Substitutions in an antibody Fv against a spider death domain-containing protein

The target was a death domain-containing protein from the spider group Araneoidea, and the sequence used may represent a single domain. Its site combined a helical surface of hydrophobic and basic residues with nearby loops, including an acidic stretch at the end of the chain.

Target sequence: MASYFIYIHQLPFQPRRELCRILDADTRWEELGGIHMDYDVKTLTLIGQVLQRDKSPTWELLNKYSEQNGTIKRLFVMLARMDHQRAMSVLKPYVEE

Starting Fv: VH: QVQLQESGPGLVKPSETLSLTCTVSGFSRQSYNVHWVRQAPGKGLEWLGVIQLNGKTYYNTPFTSRLTISVDTSKNQFSLKLSSVTAADTAVYYCAREDTDGLAHWGQGTLVTVSS VL: EIVLTQSPDFQSVTPKEKVTITCRASQSIIFFLHWYQQKPDQSPKLLIKHAKDLQSGIPSRFSGSGSGTDFTLTINSLEAEDAATYYCQQDVDEVWTFGQGTKLEIK

The predicted pose of the binder on its target:
Amino acid sequence: MASYFIYIHQLPFQPRRELCRILDADTRWEELGGIHMDYDVKTLTLIGQVLQRDKSPTWELLNKYSEQNGTIKRLFVMLARMDHQRAMSVLKPYVEE
Amino acid sequence: QVQLQESGPGLVKPSETLSLTCTVSGFSRQSYNVHWVRQAPGKGLEWLGVIQLNGKTYYNTPFTSRLTISVDTSKNQFSLKLSSVTAADTAVYYCAREDTDGLAHWGQGTLVTVSS
Amino acid sequence: EIVLTQSPDFQSVTPKEKVTITCRASQSIIFFLHWYQQKPDQSPKLLIKHAKDLQSGIPSRFSGSGSGTDFTLTINSLEAEDAATYYCQQDVDEVWTFGQGTKLEIK
């Protein structure tokens, strides 16, 4: 049941982890952050540096966007604008009722 | 059952500020957003803006310089102020509640006439 | 701004006939399109959410379809009480817009 998952920090662990796996694997977290979230190159570079510690850049990107009150619906729309069907499928239950 | 009621003066002079209040009552299991929509006589619906319970607002582009929407959460009261009004601002003004996507709950609307 | 253009602006129809109203968005709104009915001197009433999800209490003769930029509201076997103005509305982003409206009258 979509019991009002509005903000990214409310997204359950398993869909969040799956989203990170997808966007880390195809490296499209850079496009998401730079083009759709309007983060500058310095910010994206810092996020990407987490790979040196075996951490997910997508996870860190989502943390930063969540600090700005990013919503699951907004993220879904960004992924739709990227034509990213796999990532959209992960979020679709959380934007539908 | 959720109810919304608009209130305010029905007549406002040109160049002055239109001021309306929307009182929201009824039980809700989730947070909600309150929207303002207006309709000039014989015309279509025009979305004005929204306020979330945390105070975040978004306004329709033509109104960003003149429109203020605010909330008093202790009273479940939402306010709309539209400055520098002209005859073009004559309309029925609605408040409406969004629980999830879509506006399922509307007030009955209040006519505001802008005239000398 | 995302402009929603409805067609037709006005239609006079006979009871029991099928009515189709279209809404075209100036850019993709995915499925974030809703339909409202407004009868004279009444507040708008939400009919359909997310292009095709019929709201509780709305007769099954109403249905919606479409995604992306092209959306359709269909009334199968029109009833006299369906005489109203119909609006589409998008909420894909934080700034919302309504279509200009389609007025249906019964012959």

HC and LC mark the binder's heavy and light chains, each numbered sequentially. Nothing here was measured: the structures and all statements about binding came from computation.

In the starting model, CDR-L1 lay against target Phe76, Val77 and Ala80, while acidic residues of CDR-L3 paired with target Lys73 and Arg74. LC Lys49 and HC Thr100 reached target Glu97. Each variant was built from and compared with the running best, initially this design.

The first variant had leucine in place of LC Glu94, a CDR-L3 residue that rested against target Arg74 and formed a salt bridge with it. Predicted affinity was far lower, and the complex could not be modelled reliably. The likely cause was the loss of charge pairing, which leucine cannot supply.

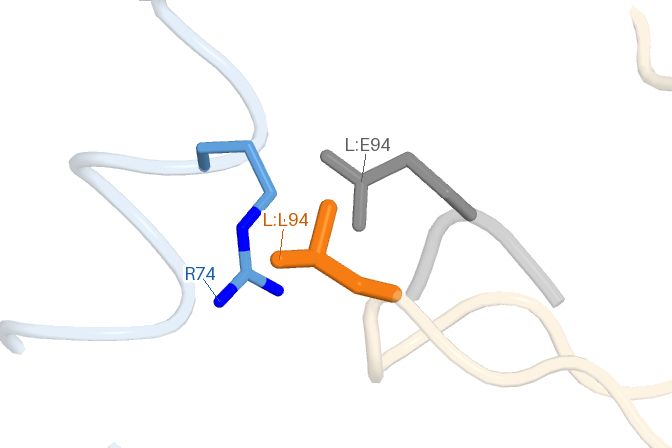
Leucine (orange) in place of LC Glu94 (gray), with target Arg74 in blue. The close-ups each come from a single predicted structure, whose polar contacts are dashed; the text follows the consensus of the predictions, so the two can differ.

Isoleucine went in place of LC Phe31 in CDR-L1, whose ring contacted target Phe76, Lys92 and Glu96. The substitution was computed to be strongly unfavorable. No dependable binding geometry emerged, suggesting that a branched aliphatic group could not stand in for the broad, flat ring.

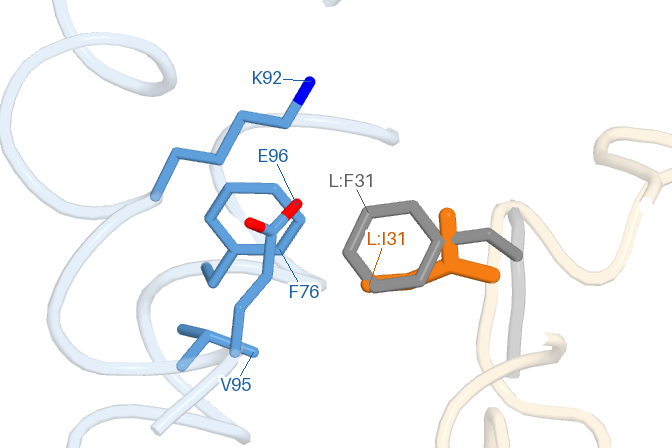
Isoleucine in place of LC Phe31, with target Phe76, Lys92, Val95 and Glu96.

LC Asp91 in CDR-L3 held target Lys73 through a salt bridge and a backbone hydrogen bond. With isoleucine in its place, predicted affinity was about the same. The backbone bond survived without the salt bridge, so the charge appeared dispensable in this setting. Aspartate was retained.

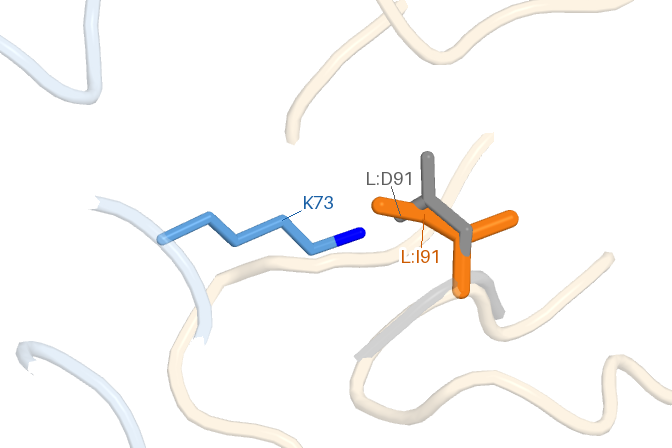
Isoleucine in place of LC Asp91, with target Lys73.

Aspartate was tried in place of HC Asn54, a CDR-H2 residue with no consistent target contact. Predicted affinity was higher, and this variant became the running best. The aspartate only grazed target Asn69, while the backbone of LC Val92 gained a hydrogen bond to target Arg74. The benefit may therefore have been indirect, through a small shift in how the Fv sat.

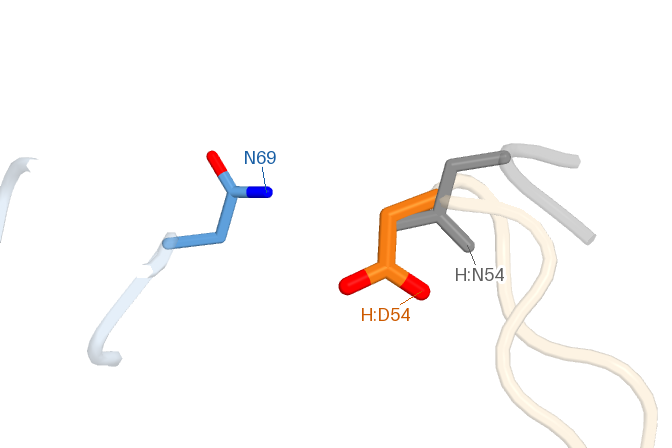
Aspartate in place of HC Asn54, with target Asn69 and the earlier binder overlaid on the new pose.

Tyrosine went in place of LC Asp93 in CDR-L3, which by then formed salt bridges with target Arg74 and Arg81. This was computed to be highly unfavorable and left no trustworthy model of the complex. A bulky neutral ring was probably a poor replacement for a carboxylate serving two arginines.

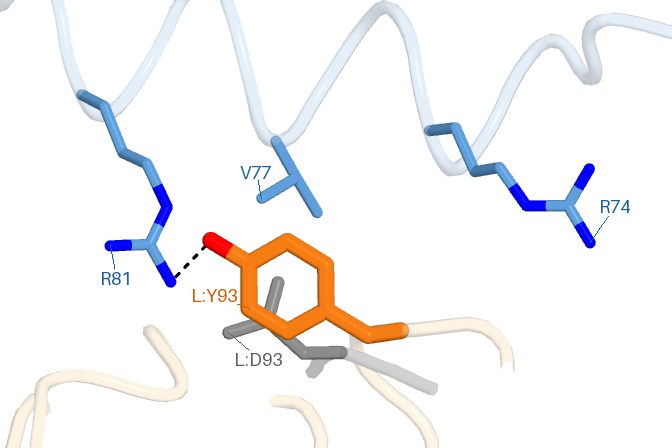
Tyrosine in place of LC Asp93, with target Arg74, Val77 and Arg81.

In CDR-L2, lysine was put in place of LC Asp53, which had no stable contact with the target. The change was computed to be favorable and joined the running best. The lysine lay against target Glu97 and formed a salt bridge, and LC Lys49 regained its own bridge to that residue. Exchanging a negative charge for a positive one plausibly suited the target's acidic end.

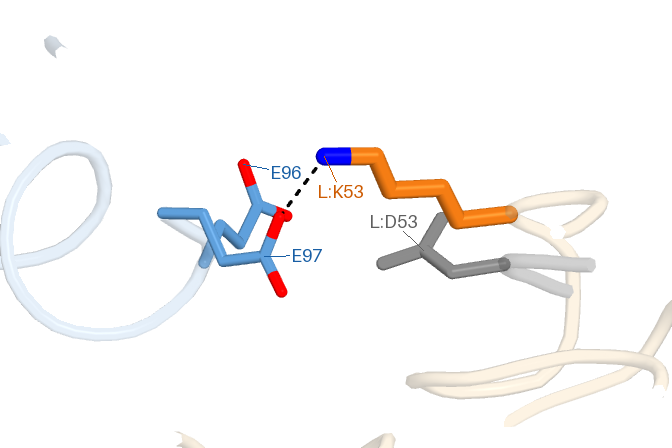
Lysine in place of LC Asp53, with target Glu96 and Glu97.

The next variant carried asparagine in place of HC Thr100, a CDR-H3 residue that touched and hydrogen-bonded to target Glu97. It had higher predicted affinity and became the running best. The asparagine merely brushed target Ala2 and Glu97. LC His50 gained a hydrogen bond to the backbone of target Glu97, while LC Lys53 lost its salt bridge. A rearrangement around the acidic end may have helped, although this trade of contacts did not clearly explain the gain.

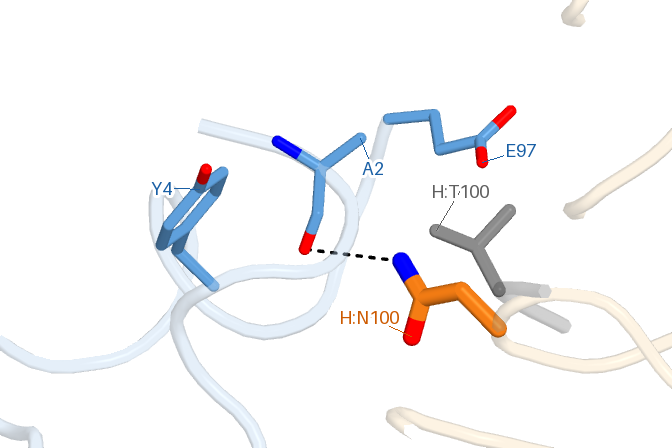
Asparagine in place of HC Thr100, with target Ala2, Tyr4 and Glu97.

Lysine was tried in place of LC Phe31, which still lay against target Phe76, Lys92 and Glu96. Predicted affinity came out much lower. The lysine made a salt bridge to target Glu96 but gave up the other two partners, and LC Ile30, Lys49 and His50 each lost some packing. The added charge pair apparently could not make up for the ring.

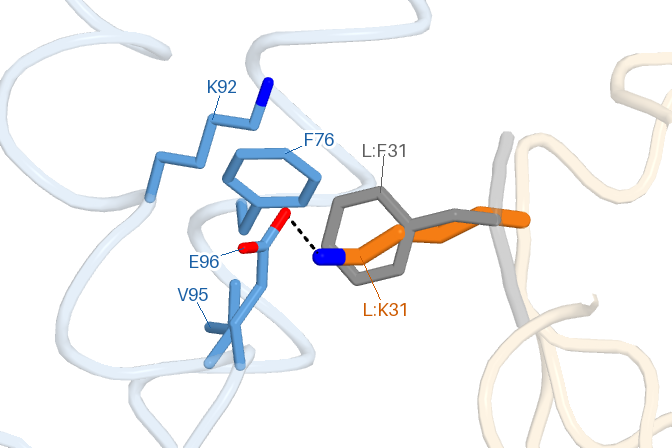
Lysine in place of LC Phe31, with target Phe76, Lys92, Val95 and Glu96.

Glutamate in place of LC Asp93, the partner of target Arg74 and Arg81, was computed to be roughly neutral and was not kept. Both salt bridges persisted. Together with the tyrosine result, this suggested that charge mattered more here than exact side-chain length.

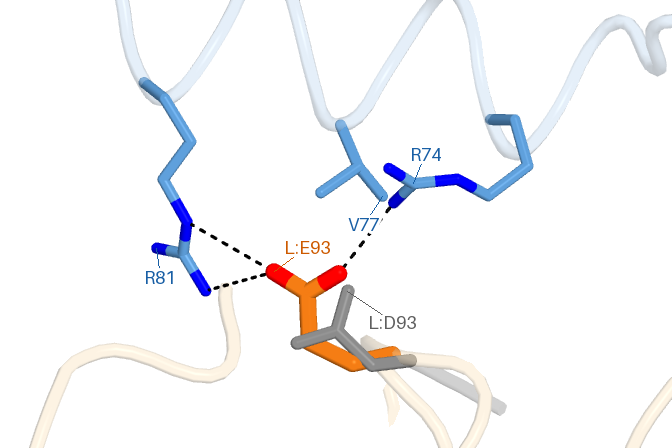
Glutamate in place of LC Asp93, with target Arg74, Val77 and Arg81.

Histidine went in place of LC Phe32, a CDR-L1 residue nestled against target Lys73, Phe76 and Val77. Predicted affinity was far lower, and the Fv could not be placed on the target with confidence. The smaller, more polar ring was probably ill suited to this largely nonpolar surface.

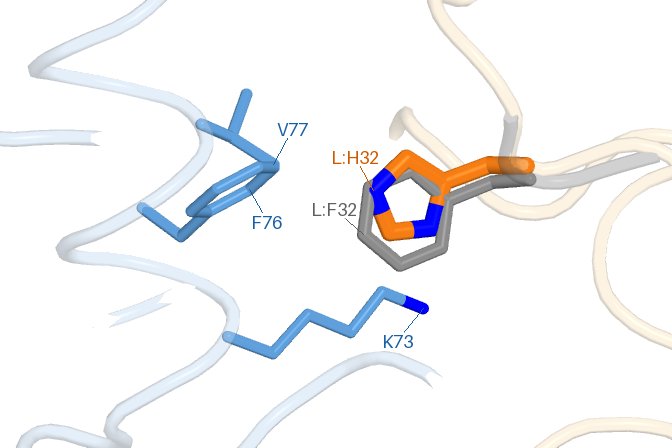
Histidine in place of LC Phe32, overlaid on the earlier design's pose, with target Lys73, Phe76 and Val77.

LC Val95 in CDR-L3 made no lasting target contact, and isoleucine in its place left predicted affinity essentially unchanged. The isoleucine did not engage the target either, which likely explained the indifference. Valine stayed.

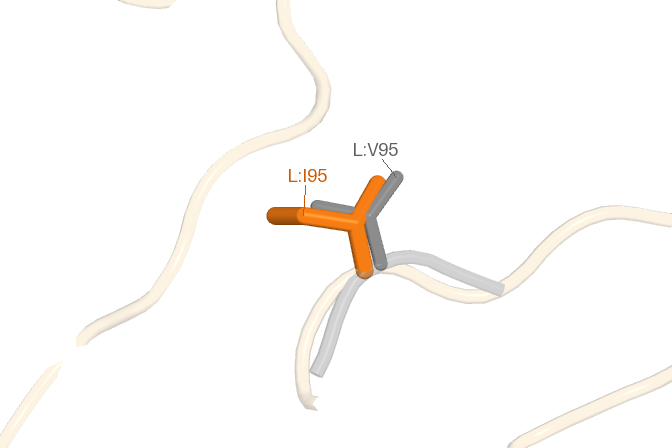
Isoleucine in place of LC Val95, with no target residue near enough to show.

Glutamine was put in place of LC Asp91, which still had its salt bridge and backbone hydrogen bond to target Lys73. The substitution was computed to be strongly unfavorable, with no reliable bound arrangement. Charge loss alone was an unconvincing reason, since isoleucine had been tolerated, albeit in an earlier design. The contacts left the difference unexplained.

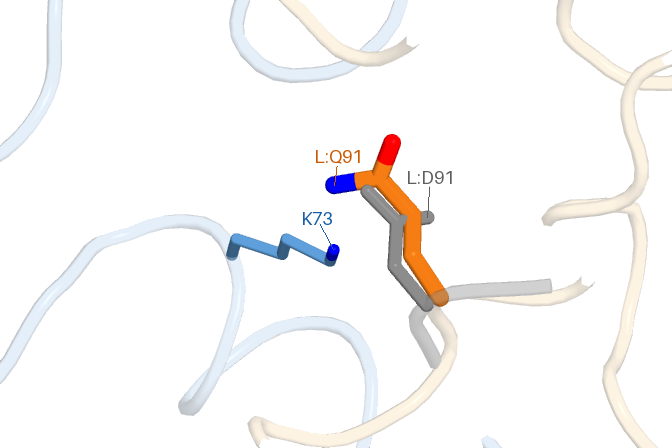
Glutamine in place of LC Asp91, with target Lys73.

Another variant had arginine in place of LC His50 in CDR-L2, which lay against target Glu96 and Glu97 and hydrogen-bonded to the latter's backbone. Its predicted affinity was much lower. The arginine still touched target Glu96 but bonded to the backbone of target Val95 and Glu96 instead. LC Lys53 recovered its salt bridge, while packing was lost between LC Lys49 and target Glu97 and between HC Asp101 and target Lys73. The longer side chain may have disturbed the surrounding fit despite its complementary charge.

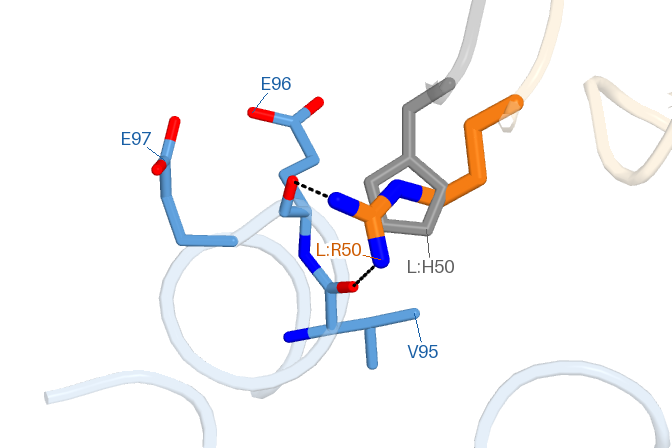
Arginine in place of LC His50, with target Val95, Glu96 and Glu97.

Serine went in place of HC Gln30 in CDR-H1, then hydrogen-bonded to the backbone of target Ser3. Predicted affinity hardly moved, and glutamine was kept. Serine made only a glancing contact with target Ile6, so the lost bond had probably contributed little.

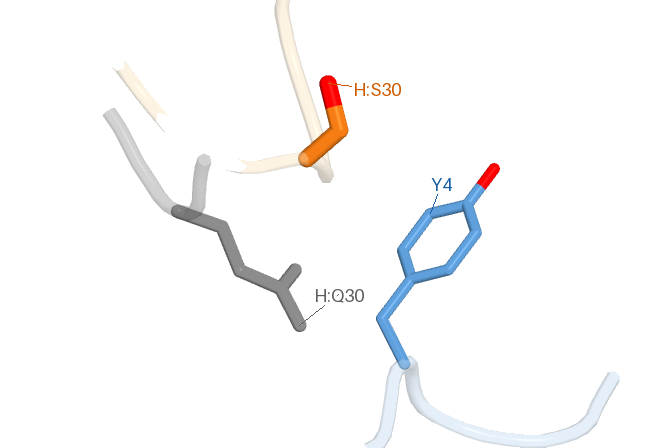
Serine in place of HC Gln30, with target Tyr4 and the earlier binder overlaid on the new pose.

Tyrosine was tried in place of HC Asp54, which only just reached target Asn69. The change was computed to be about neutral and was not carried forward. The ring settled against target Tyr7 and Asn69, but the extra contact with these loop residues seemed to bring no net benefit.

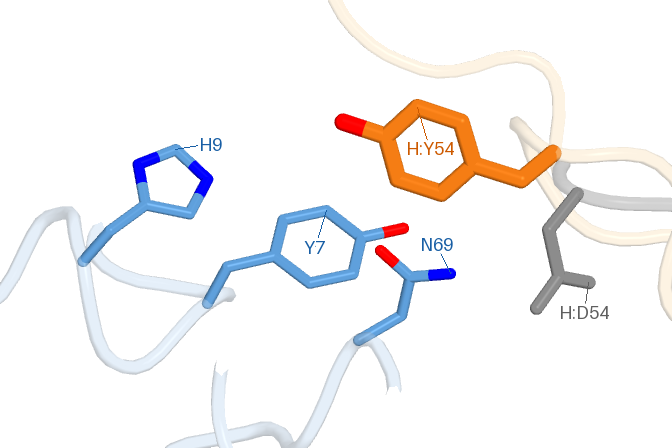
Tyrosine in place of HC Asp54, with target Tyr7, His9 and Asn69.

LC Ile30 in CDR-L1 covered target Phe76, Val77 and Ala80. With leucine in its place, predicted affinity was similar, and the running best stood. Leucine reached the same residues, consistent with its matching size and hydrophobicity.

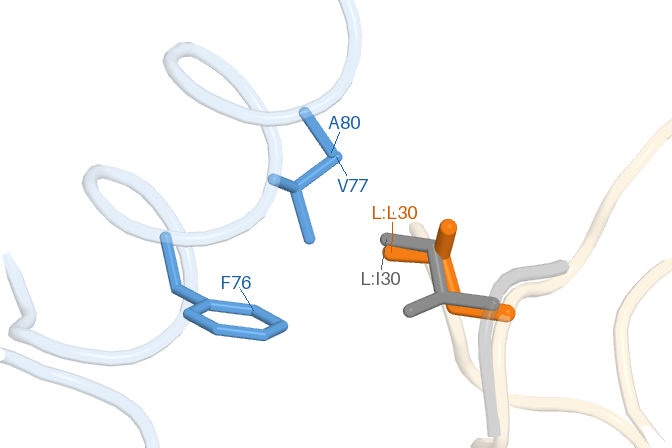
Leucine in place of LC Ile30, with target Phe76, Val77 and Ala80.

Tyrosine in place of LC Phe31 added a hydroxyl to the ring that met target Phe76, Lys92 and Glu96. Predicted affinity was lower. The ring kept target Phe76 and Glu96 but lost Lys92. HC Asn100 gained packing against target Glu97, whereas LC Ile30 left target Phe76, and LC His50 lost its contact with target Glu96 and its hydrogen bond to the target backbone. Keeping a ring probably made the penalty milder than with isoleucine or lysine, though the hydroxyl seemed to unsettle its neighbors.

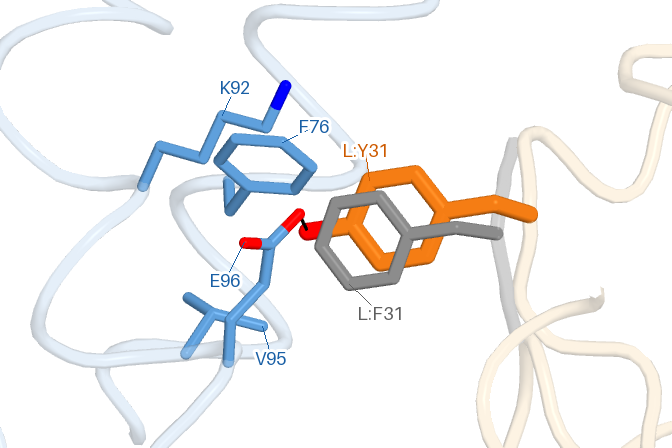
Tyrosine in place of LC Phe31, with target Phe76, Lys92, Val95 and Glu96.

Valine went in place of LC Ile30, which spanned target Phe76, Val77 and Ala80. This was computed to be highly unfavorable. Valine no longer reached target Ala80, and HC Asp101, LC Lys49 and LC His50 lost packing contacts. New hydrogen bonds linked HC Gln52 to target Tyr7 and LC Gln27 to target Arg81. Since leucine had been tolerated, the shorter side chain likely underfilled the patch and let the Fv shift.

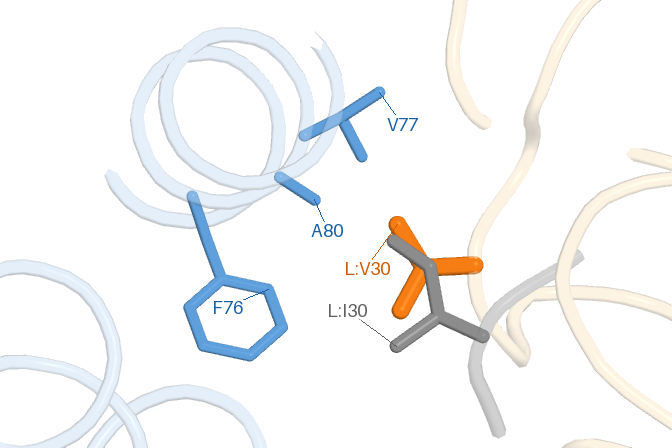
Valine in place of LC Ile30, with target Phe76, Val77 and Ala80.

The best design overall carried aspartate in place of HC Asn54, asparagine in place of HC Thr100 and lysine in place of LC Asp53. Its predicted affinity was far higher than that of the start, and its interface was modelled with confidence.

Final Fv: VH: QVQLQESGPGLVKPSETLSLTCTVSGFSRQSYNVHWVRQAPGKGLEWLGVIQLDGKTYYNTPFTSRLTISVDTSKNQFSLKLSSVTAADTAVYYCAREDNDGLAHWGQGTLVTVSS VL: EIVLTQSPDFQSVTPKEKVTITCRASQSIIFFLHWYQQKPDQSPKLLIKHAKKLQSGIPSRFSGSGSGTDFTLTINSLEAEDAATYYCQQDVDEVWTFGQGTKLEIK

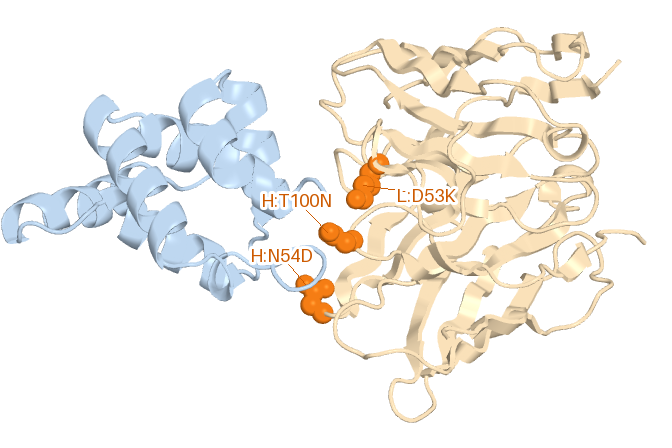
The whole final complex, with the target in pale blue, the binder in pale orange and side chains that differ from the start as orange spheres.

The predictions favored an interface carried mainly by the light chain. Around target Phe76, Val77 and Ala80, they called for isoleucine or leucine at LC 30 and phenylalanine at LC 31 and 32. Target Arg74 and Arg81 were best met by acids, with aspartate or glutamate at LC 93 and glutamate at LC 94. Target Lys73 paired with HC Asp101 and LC Asp91, the latter position having tolerated isoleucine but not glutamine. The target's acidic end suited LC Lys49, His50 and Lys53, with asparagine at HC 100, while HC 54 did about equally well with aspartate or tyrosine. The models argued against shrinking the CDR-L1 side chains or making them more polar, removing the acids at LC 93 and 94, and placing arginine at LC 50.